An exposed β-strand edge poses a double chemical problem: its backbone needs hydrogen-bond partners, and the side chains around it, greasy or charged, need compatible neighbours. The target here, a bacterial DUF3782 domain-containing protein, offered such an edge to a 72-residue minibinder. All structures and binding outcomes below were computed, not measured.

Target sequence: MVVNGKEAIAIEVKSKLSQDDVDEHLERLGKFKRLLPRYQSFNLLGAVAAMVIPGDVARYAYRKGLFVIAQSGEDLVILNDGKFKPQAW

Starting binder: NSALDLSDPEILEAIKRGVRETLADVLEAEAARLRREDFAPGLLVVTREGDGPLEFHRYAARGDRIREIPPQ

Predicted complex (target, then binder):
Amino acid sequence: MVVNGKEAIAIEVKSKLSQDDVDEHLERLGKFKRLLPRYQSFNLLGAVAAMVIPGDVARYAYRKGLFVIAQSGEDLVILNDGKFKPQAW
Amino acid sequence: NSALDLSDPEILEAIKRGVRETLADVLEAEAARLRREDFAPGLLVVTREGDGPLEFHRYAARGDRIREIPPQ
């Protein structure tokens, strides 16, 4: 048996992230492999990234199993802690 | 574990570079909205197969319509 090590992470990028952006990304993730068949054999994870992420939106994305990447000063930082368990789609 | 392990500093930094490039696309598109364009960039897919290189694919999307943005 050959184990396929194909991994993909789909990252929704915005200037400022809203809950509607997260919901739209989650909906697209749920049908992602149908919309983009090239990824059918991949283990698919999701993320959101933005310059500005309100705290409640970041917590929502975290609860939905998304990595959350935000600007802090001139850097990008991952907001998820070590207890985070990513959702696969 | 996963070939795209974001706790790996080299993988995370490479992903951050891809995100920064995609943020640039997003900012250009925000300016272009004043000119009425139909697709918004901002979807970045990062893949890895086994121990191979990270690959980056950028897309513009509107609802269920997704169009890949060519590199360069």

The binder's first strand paired with the target's backbone from Gly5 to Val13. Its helix lay on hydrophobic target residues to one side, while its other strands reached the target's helical region. Each mutant was compared with the parent sequence, the best binder so far, and every change was made in the binder.

The first mutant changed valine 19 to isoleucine in the helix, where valine touched the target's Ile11, Ala49 and Leu76. The target was predicted to be held equally tightly. Isoleucine also reached target Ile69, so the patch apparently had room for another carbon without rewarding it.

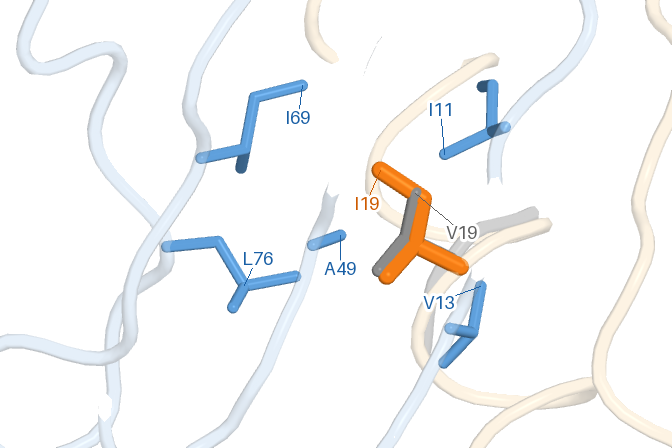
Valine 19 to isoleucine, with the old side chain gray, the new one orange, and target Ile11, Val13, Ala49, Ile69 and Leu76 blue. In every panel, a dashed line is a polar contact in that particular model; a bond that most other predictions lack is treated as absent in the text.

Next came valine 46 to isoleucine, at a first-strand residue that shared a backbone hydrogen bond with target Ile9 and packed against it. In the model, this mutant seemed to bind about as strongly as the parent sequence. The packing went but the bond stayed, suggesting that the backbone mattered more here.

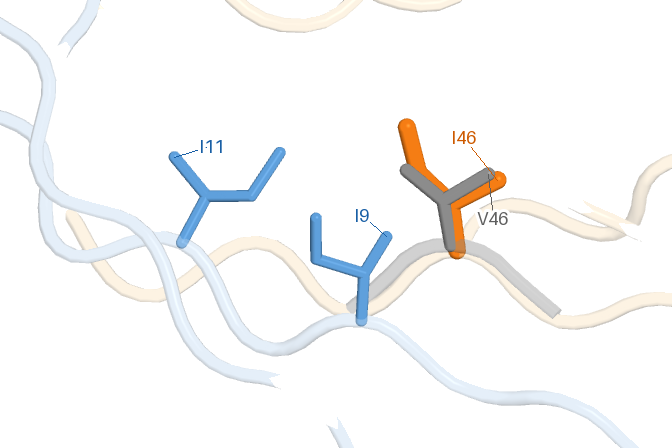
Valine 46 to isoleucine, beside target Ile9 and Ile11.

Serine 2 to proline was paired with glutamate 37 to glycine. Both lay in loops; the serine grazed target Glu7, and the glutamate had no lasting partner. Predicted binding was far stronger, and this became the parent sequence. The contacts, essentially unaltered, did not explain it. Proline restricts a backbone and glycine permits unusual turns, so either might have favored the bound shape.

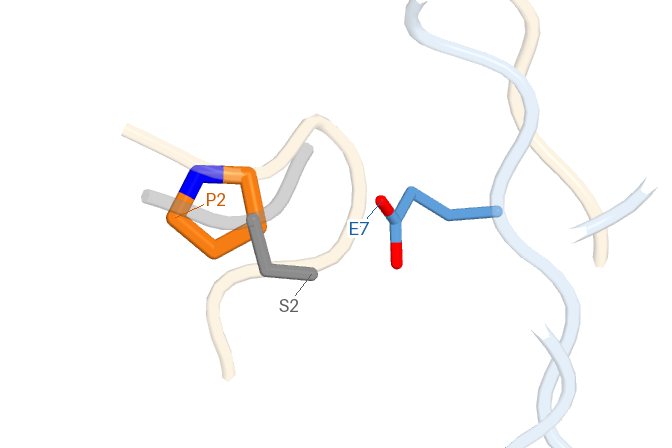
Serine 2 to proline, near target Glu7.

Another mutant combined leucine 4 to isoleucine, leucine 6 to histidine and leucine 44 to methionine. The two loop leucines covered target Glu7, Ala8 and Ile9, and Phe67 and Ile78, respectively; Leu44, in the first strand, bonded to and packed against target Ile11. These changes were expected to make binding far weaker. Ile4 gained a backbone bond to target Glu7 but lost Ala8, and Met44 kept only its backbone bond. His6 placed a polar ring against the same greasy partners, a plausible but unisolated cost.

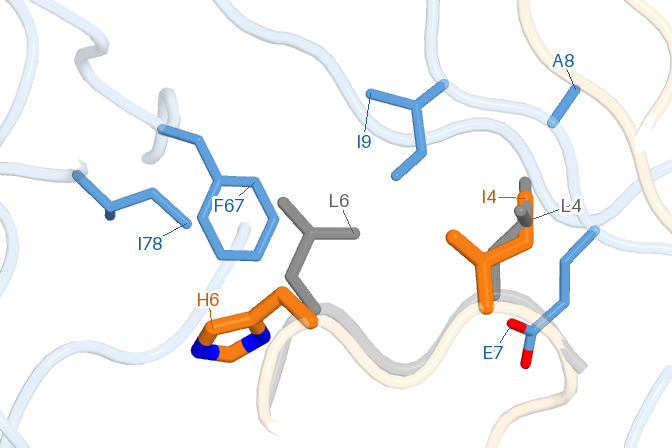
Leucine 4 to isoleucine and leucine 6 to histidine, with target Glu7, Ala8, Ile9, Phe67 and Ile78.

Leucine 6 to methionine came with two helix changes, leucine 12 to aspartate and glutamate 30 to isoleucine. The leucines touched target Ile78, Leu6 also Phe67, and the glutamate hydrogen-bonded to target Ser15. On balance, modelled binding was unaffected, but the binder shifted. Met6 and Asp12 lacked steady contacts, while Ile30, Leu23, Leu27 and Leu34 met target Ile11, Phe67, Ile78 and Leu76, respectively, perhaps compensating.

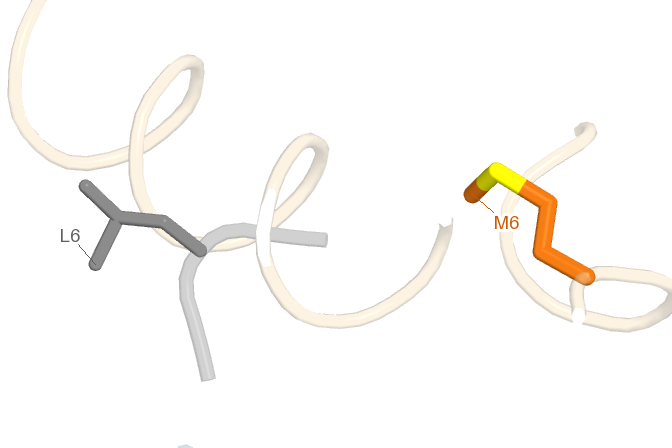
Leucine 6 to methionine, with the old binder laid onto the new pose and no target residue close enough to draw.

Lysine 16 to methionine altered a helix residue that packed against target Leu76 and hydrogen-bonded to its backbone. With this change, the target was predicted to be held more weakly. Methionine touched target Ile69, Leu76, Val77 and Ile78 but could not donate the bond, and binder Val19 lost target Ala49. Extra hydrophobic contact apparently could not replace a well-placed polar anchor.

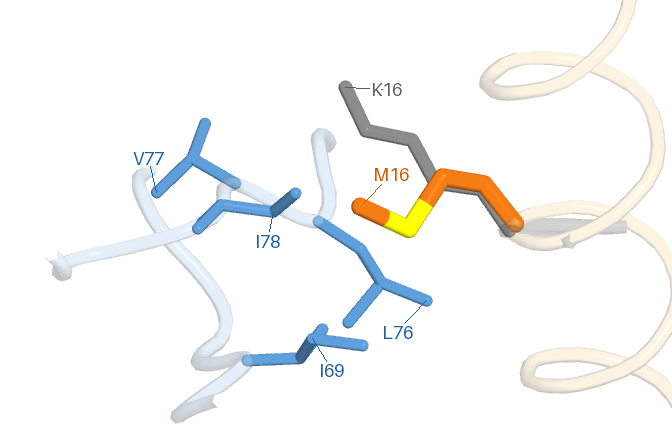
Lysine 16 to methionine, among target Ile69, Leu76, Val77 and Ile78.

Leucine 4 to isoleucine returned, now with tyrosine 59 to glutamine. Leu4 lay along target Glu7 to Ile9; the second-strand tyrosine touched target Leu36 and Tyr39 and hydrogen-bonded to Arg38 and Tyr39. Computed binding appeared about as strong as before. Gln59 made only glancing contact, and the first strand lost target Phe32, while Ile4 kept its partners and added the Glu7 backbone bond. Isoleucine alone was therefore an unlikely cause of the earlier large loss.

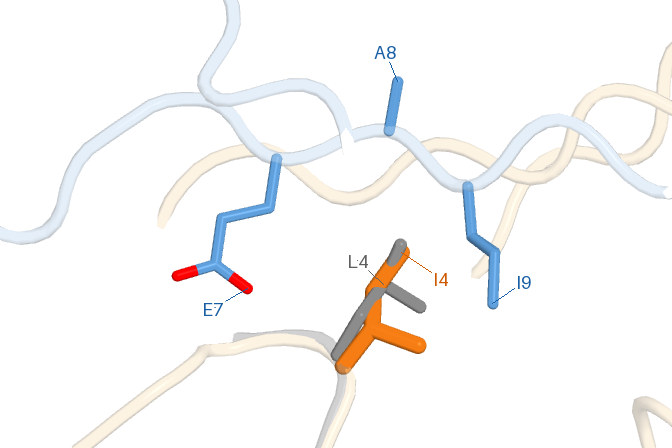
Leucine 4 to isoleucine, along target Glu7, Ala8 and Ile9.

Leucine 4 to phenylalanine, at that same loop position, accompanied isoleucine 15 to valine, where the helix brushed target Ile11 and Ile69. Binding was predicted to be weaker than for the parent sequence. Phe4 kept leucine's partners and Val15 lost target Ile69. The ring may have fitted poorly, or the shorter valine left a gap.

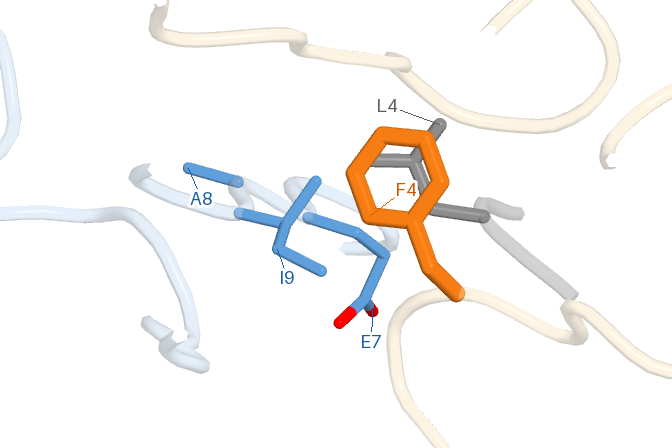
Leucine 4 to phenylalanine, along target Glu7, Ala8 and Ile9.

Alanine 3 to arginine was joined by glutamate 30 to aspartate. The loop alanine rested on target Glu7, and the glutamate bonded to target Ser15. The pair was expected to weaken binding. Arg3 added a backbone bond to target Glu7, Asp30 lost Ser15, and Val46 stopped packing on Ile9. New salt bridges from Lys16 and Arg20 to target Asp75 did not rescue the mutant, and no single cause stood out.

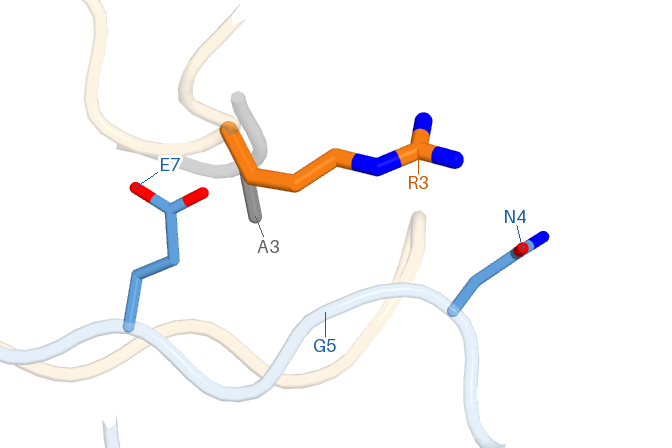
Alanine 3 to arginine, near target Asn4, Gly5 and Glu7.

Threonine 22 to valine, arginine 48 to alanine and aspartate 51 to serine came together. The helix threonine touched target Val13, the first-strand arginine paired with target Glu7 through its backbone, and the loop aspartate had no steady partner. The verdict was improved predicted binding, and all three entered the parent sequence. The partners stayed the same. Replacing a hydroxyl with a methyl beside target Val13 made chemical sense, though the credit could not be divided.

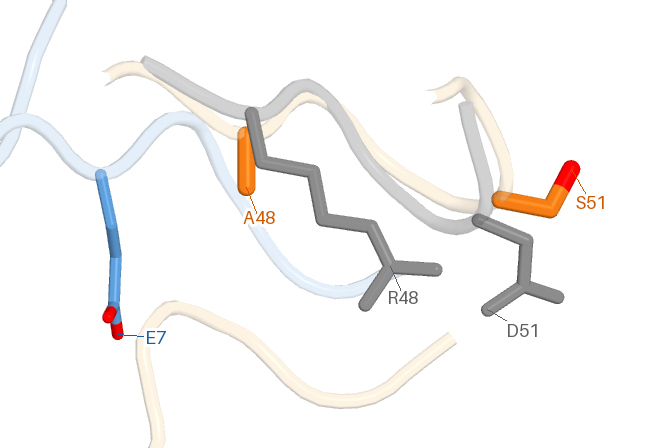
Arginine 48 to alanine and aspartate 51 to serine, with target Glu7.

Threonine 47 to isoleucine was combined with alanine 48 to arginine, a reversion. In the first strand, the threonine touched target Ala8, Tyr39 and Phe42, and the alanine paired with target Glu7. The model indicated a weaker hold on the target. Both positions kept their partners, but Leu4 lost a backbone bond it had by then formed with target Glu7. Either a bulkier residue 47 or the restored arginine could have been responsible.

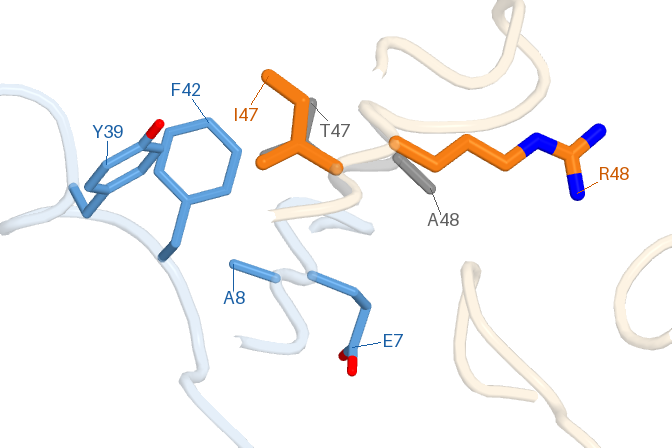
Threonine 47 to isoleucine and alanine 48 to arginine, with target Glu7, Ala8, Tyr39 and Phe42.

Arginine 33 to glycine changed a loop residue with no steady target contact. This mutant seemed, in the prediction, to bind more strongly, and it became the parent sequence. Glycine made no contact either, so the effect was presumably indirect, perhaps an easier turn after the helix.

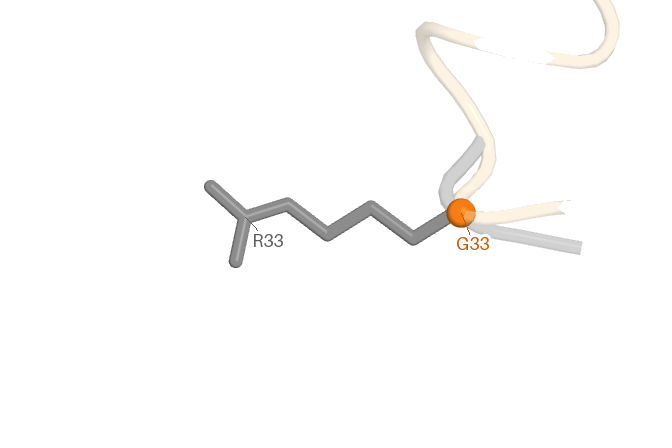
Arginine 33 to glycine, with no target residue near enough to draw.

Glutamate 30 to glycine removed the helix side chain that bonded to target Ser15. Computed binding matched that of the parent sequence. Glycine touched nothing steadily, so the bond seemed dispensable, and its loss was a poor explanation for the earlier aspartate mutant.

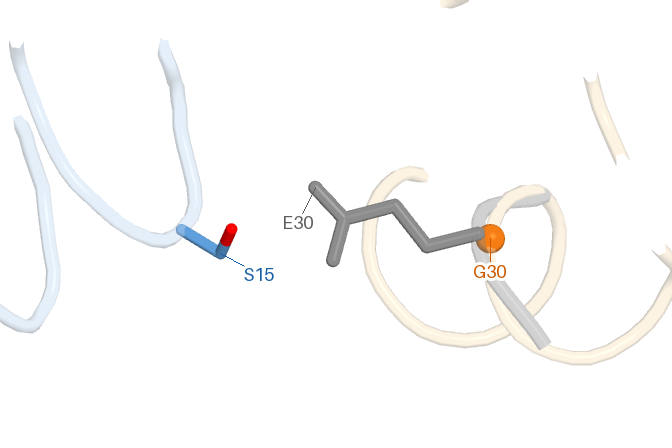
Glutamate 30 to glycine, beside target Ser15.

Valine 19 to phenylalanine and leucine 23 to phenylalanine came with glutamate 49 to alanine. In the helix, Val19 touched target Ile11, Val13, Ala49 and Leu76, and Leu23 touched Val13 and Met51; the strand glutamate lay against target Lys6 and Phe42. The changes were expected to make binding weaker. The rings reached more residues, but Ala49 of the binder traded its packing for a backbone bond to target Gly5, and Lys16 lost its bond to target Leu76. Bulky rings may have nudged the helix off that anchor.

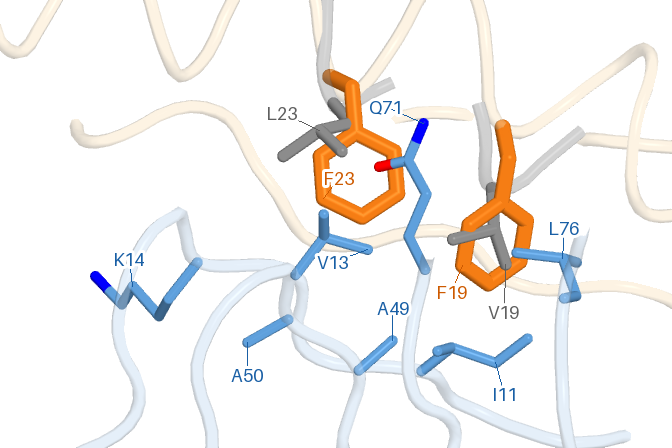
Valine 19 to phenylalanine and leucine 23 to phenylalanine, with target Ile11, Val13, Lys14, Ala49, Ala50, Gln71 and Leu76.

Alanine 3 to glycine was paired with alanine 48 to methionine. Ala3 touched target Gly5 and Glu7, and both alanines made backbone bonds to Glu7. Overall, predicted binding was unaffected. Gly3 lost its contacts and Leu4 its backbone bond, while Met48 kept the strand pairing, suggesting that the N-terminal bonds were expendable.

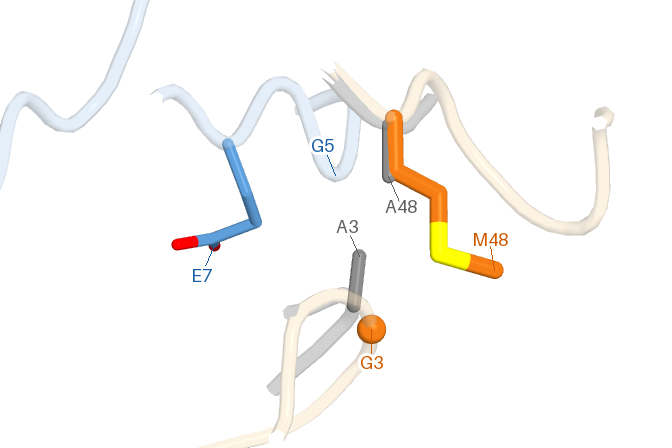
Alanine 48 to methionine and alanine 3 to glycine, near target Gly5 and Glu7.

Valine 19 to leucine, over the hydrophobic patch around target Ile11, accompanied isoleucine 66 to valine, where the third strand touched target Arg28, Leu35 and Leu36. The target was predicted to be held just as tightly. Leu19 exchanged target Val13 for Ile69, and Val66 kept only Leu36. Both sites seemed to tolerate modest aliphatic substitutions.

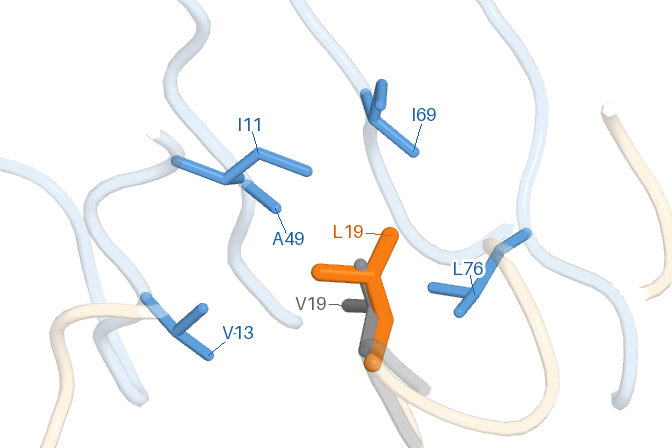
Valine 19 to leucine, among target Ile11, Val13, Ala49, Ile69 and Leu76.

Leucine 27 to glutamate, leucine 44 to alanine and alanine 61 to serine formed another mutant. The helix leucine touched target Met51, Leu44 paired with and packed on target Ile11, and the second-strand alanine skimmed target Arg28. Modelled binding appeared about the same. Glu27 and Ser61 kept those contacts, while Ala44 kept only the backbone bond. Lost packing at position 44 was thus unlikely by itself to explain the earlier large loss.

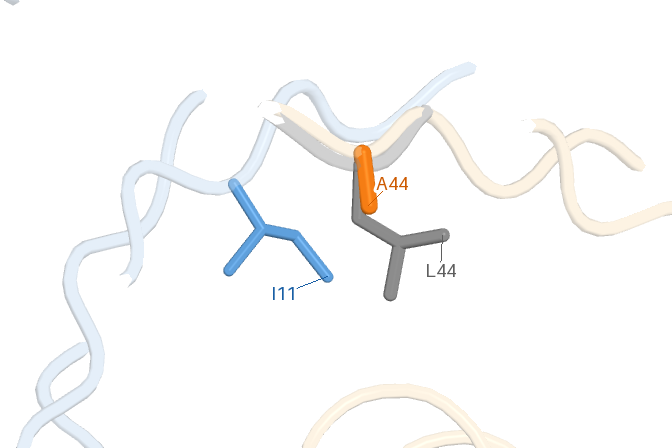
Leucine 44 to alanine, beside target Ile11.

Leucine 27 to methionine revisited the contact with target Met51. Binding was computed to be as strong as for the parent sequence. Methionine kept the contact, as glutamate had, so this position seemed undemanding.

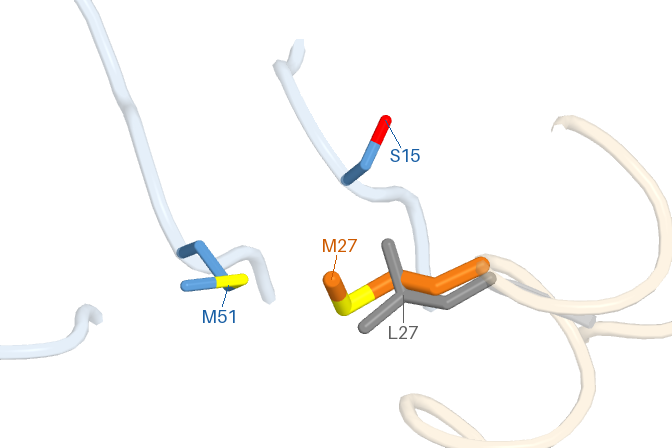
Leucine 27 to methionine, near target Ser15 and Met51.

Leucine 23 to valine came with histidine 57 to tyrosine and alanine 61 to tyrosine. Leu23 touched target Val13 and Met51; on the second strand, the histidine met target Arg38 and the alanine grazed Arg28. The changes were expected to make no difference to binding. Val23 and Tyr57 kept their partners, and Tyr61 packed on target Arg28 and hydrogen-bonded to Glu12. Binder Val19 lost target Val13, possibly offsetting these additions.

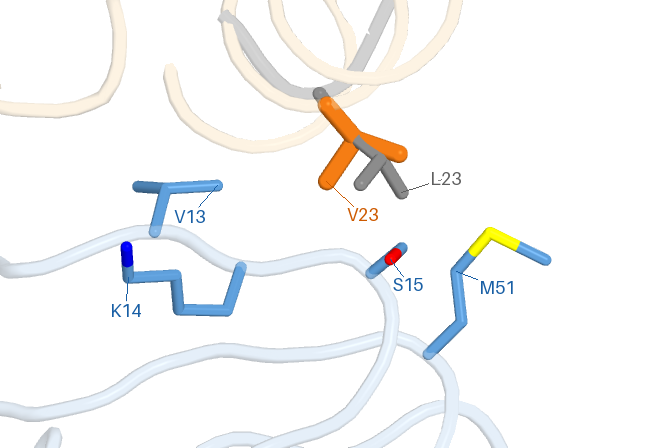
Leucine 23 to valine, with target Val13, Lys14, Ser15 and Met51.

The best design overall was the arginine 33 to glycine mutant, which also carried Pro2, Val22, Gly37, Ala48 and Ser51. It was predicted to bind far better than the starting binder, with a confidently modelled interface.

Final binder: NPALDLSDPEILEAIKRGVREVLADVLEAEAAGLRRGDFAPGLLVVTAEGSGPLEFHRYAARGDRIREIPPQ

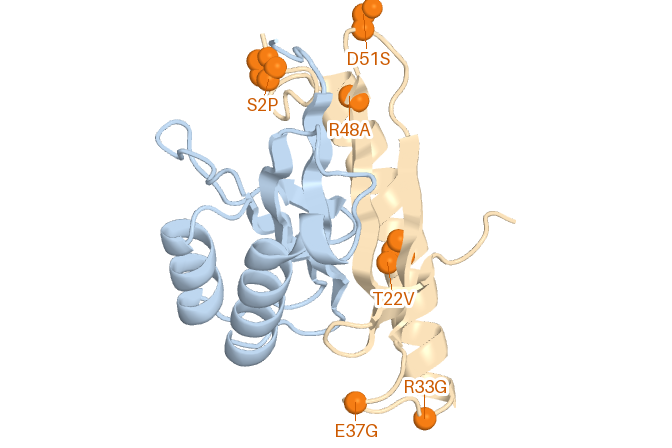
The final complex, with the target pale blue, the binder pale orange, and side chains that differ from the start as orange spheres.

The predictions favored a binder that paired its backbone, through positions 42, 44, 46, 48 and 50, with the target's edge strand; side chains at 44, 46 and 48 had some latitude. Moderate aliphatic residues suited the hydrophobic surface: leucine or isoleucine at 4, leucine at 6, and valine or similar at 19, 22 and 23. Lysine at 16 was favored, apparently for its bond to the target's Leu76 backbone. Thr47 and Glu49 covered target Phe42 in the best design, while Tyr59, Asp64, Ile66 and Glu68 met the target's helical region, where some contacts could be spared. The gains came with Pro2, Gly33 and Gly37 in loops and with the Val22, Ala48 and Ser51 group, none of which gave the changed residue a new partner. The predictions argued against methionine at 16 and, less certainly because the changes came in groups, against histidine at 6, phenylalanine at 4, 19 or 23, arginine at 3, and isoleucine at 47 together with arginine at 48.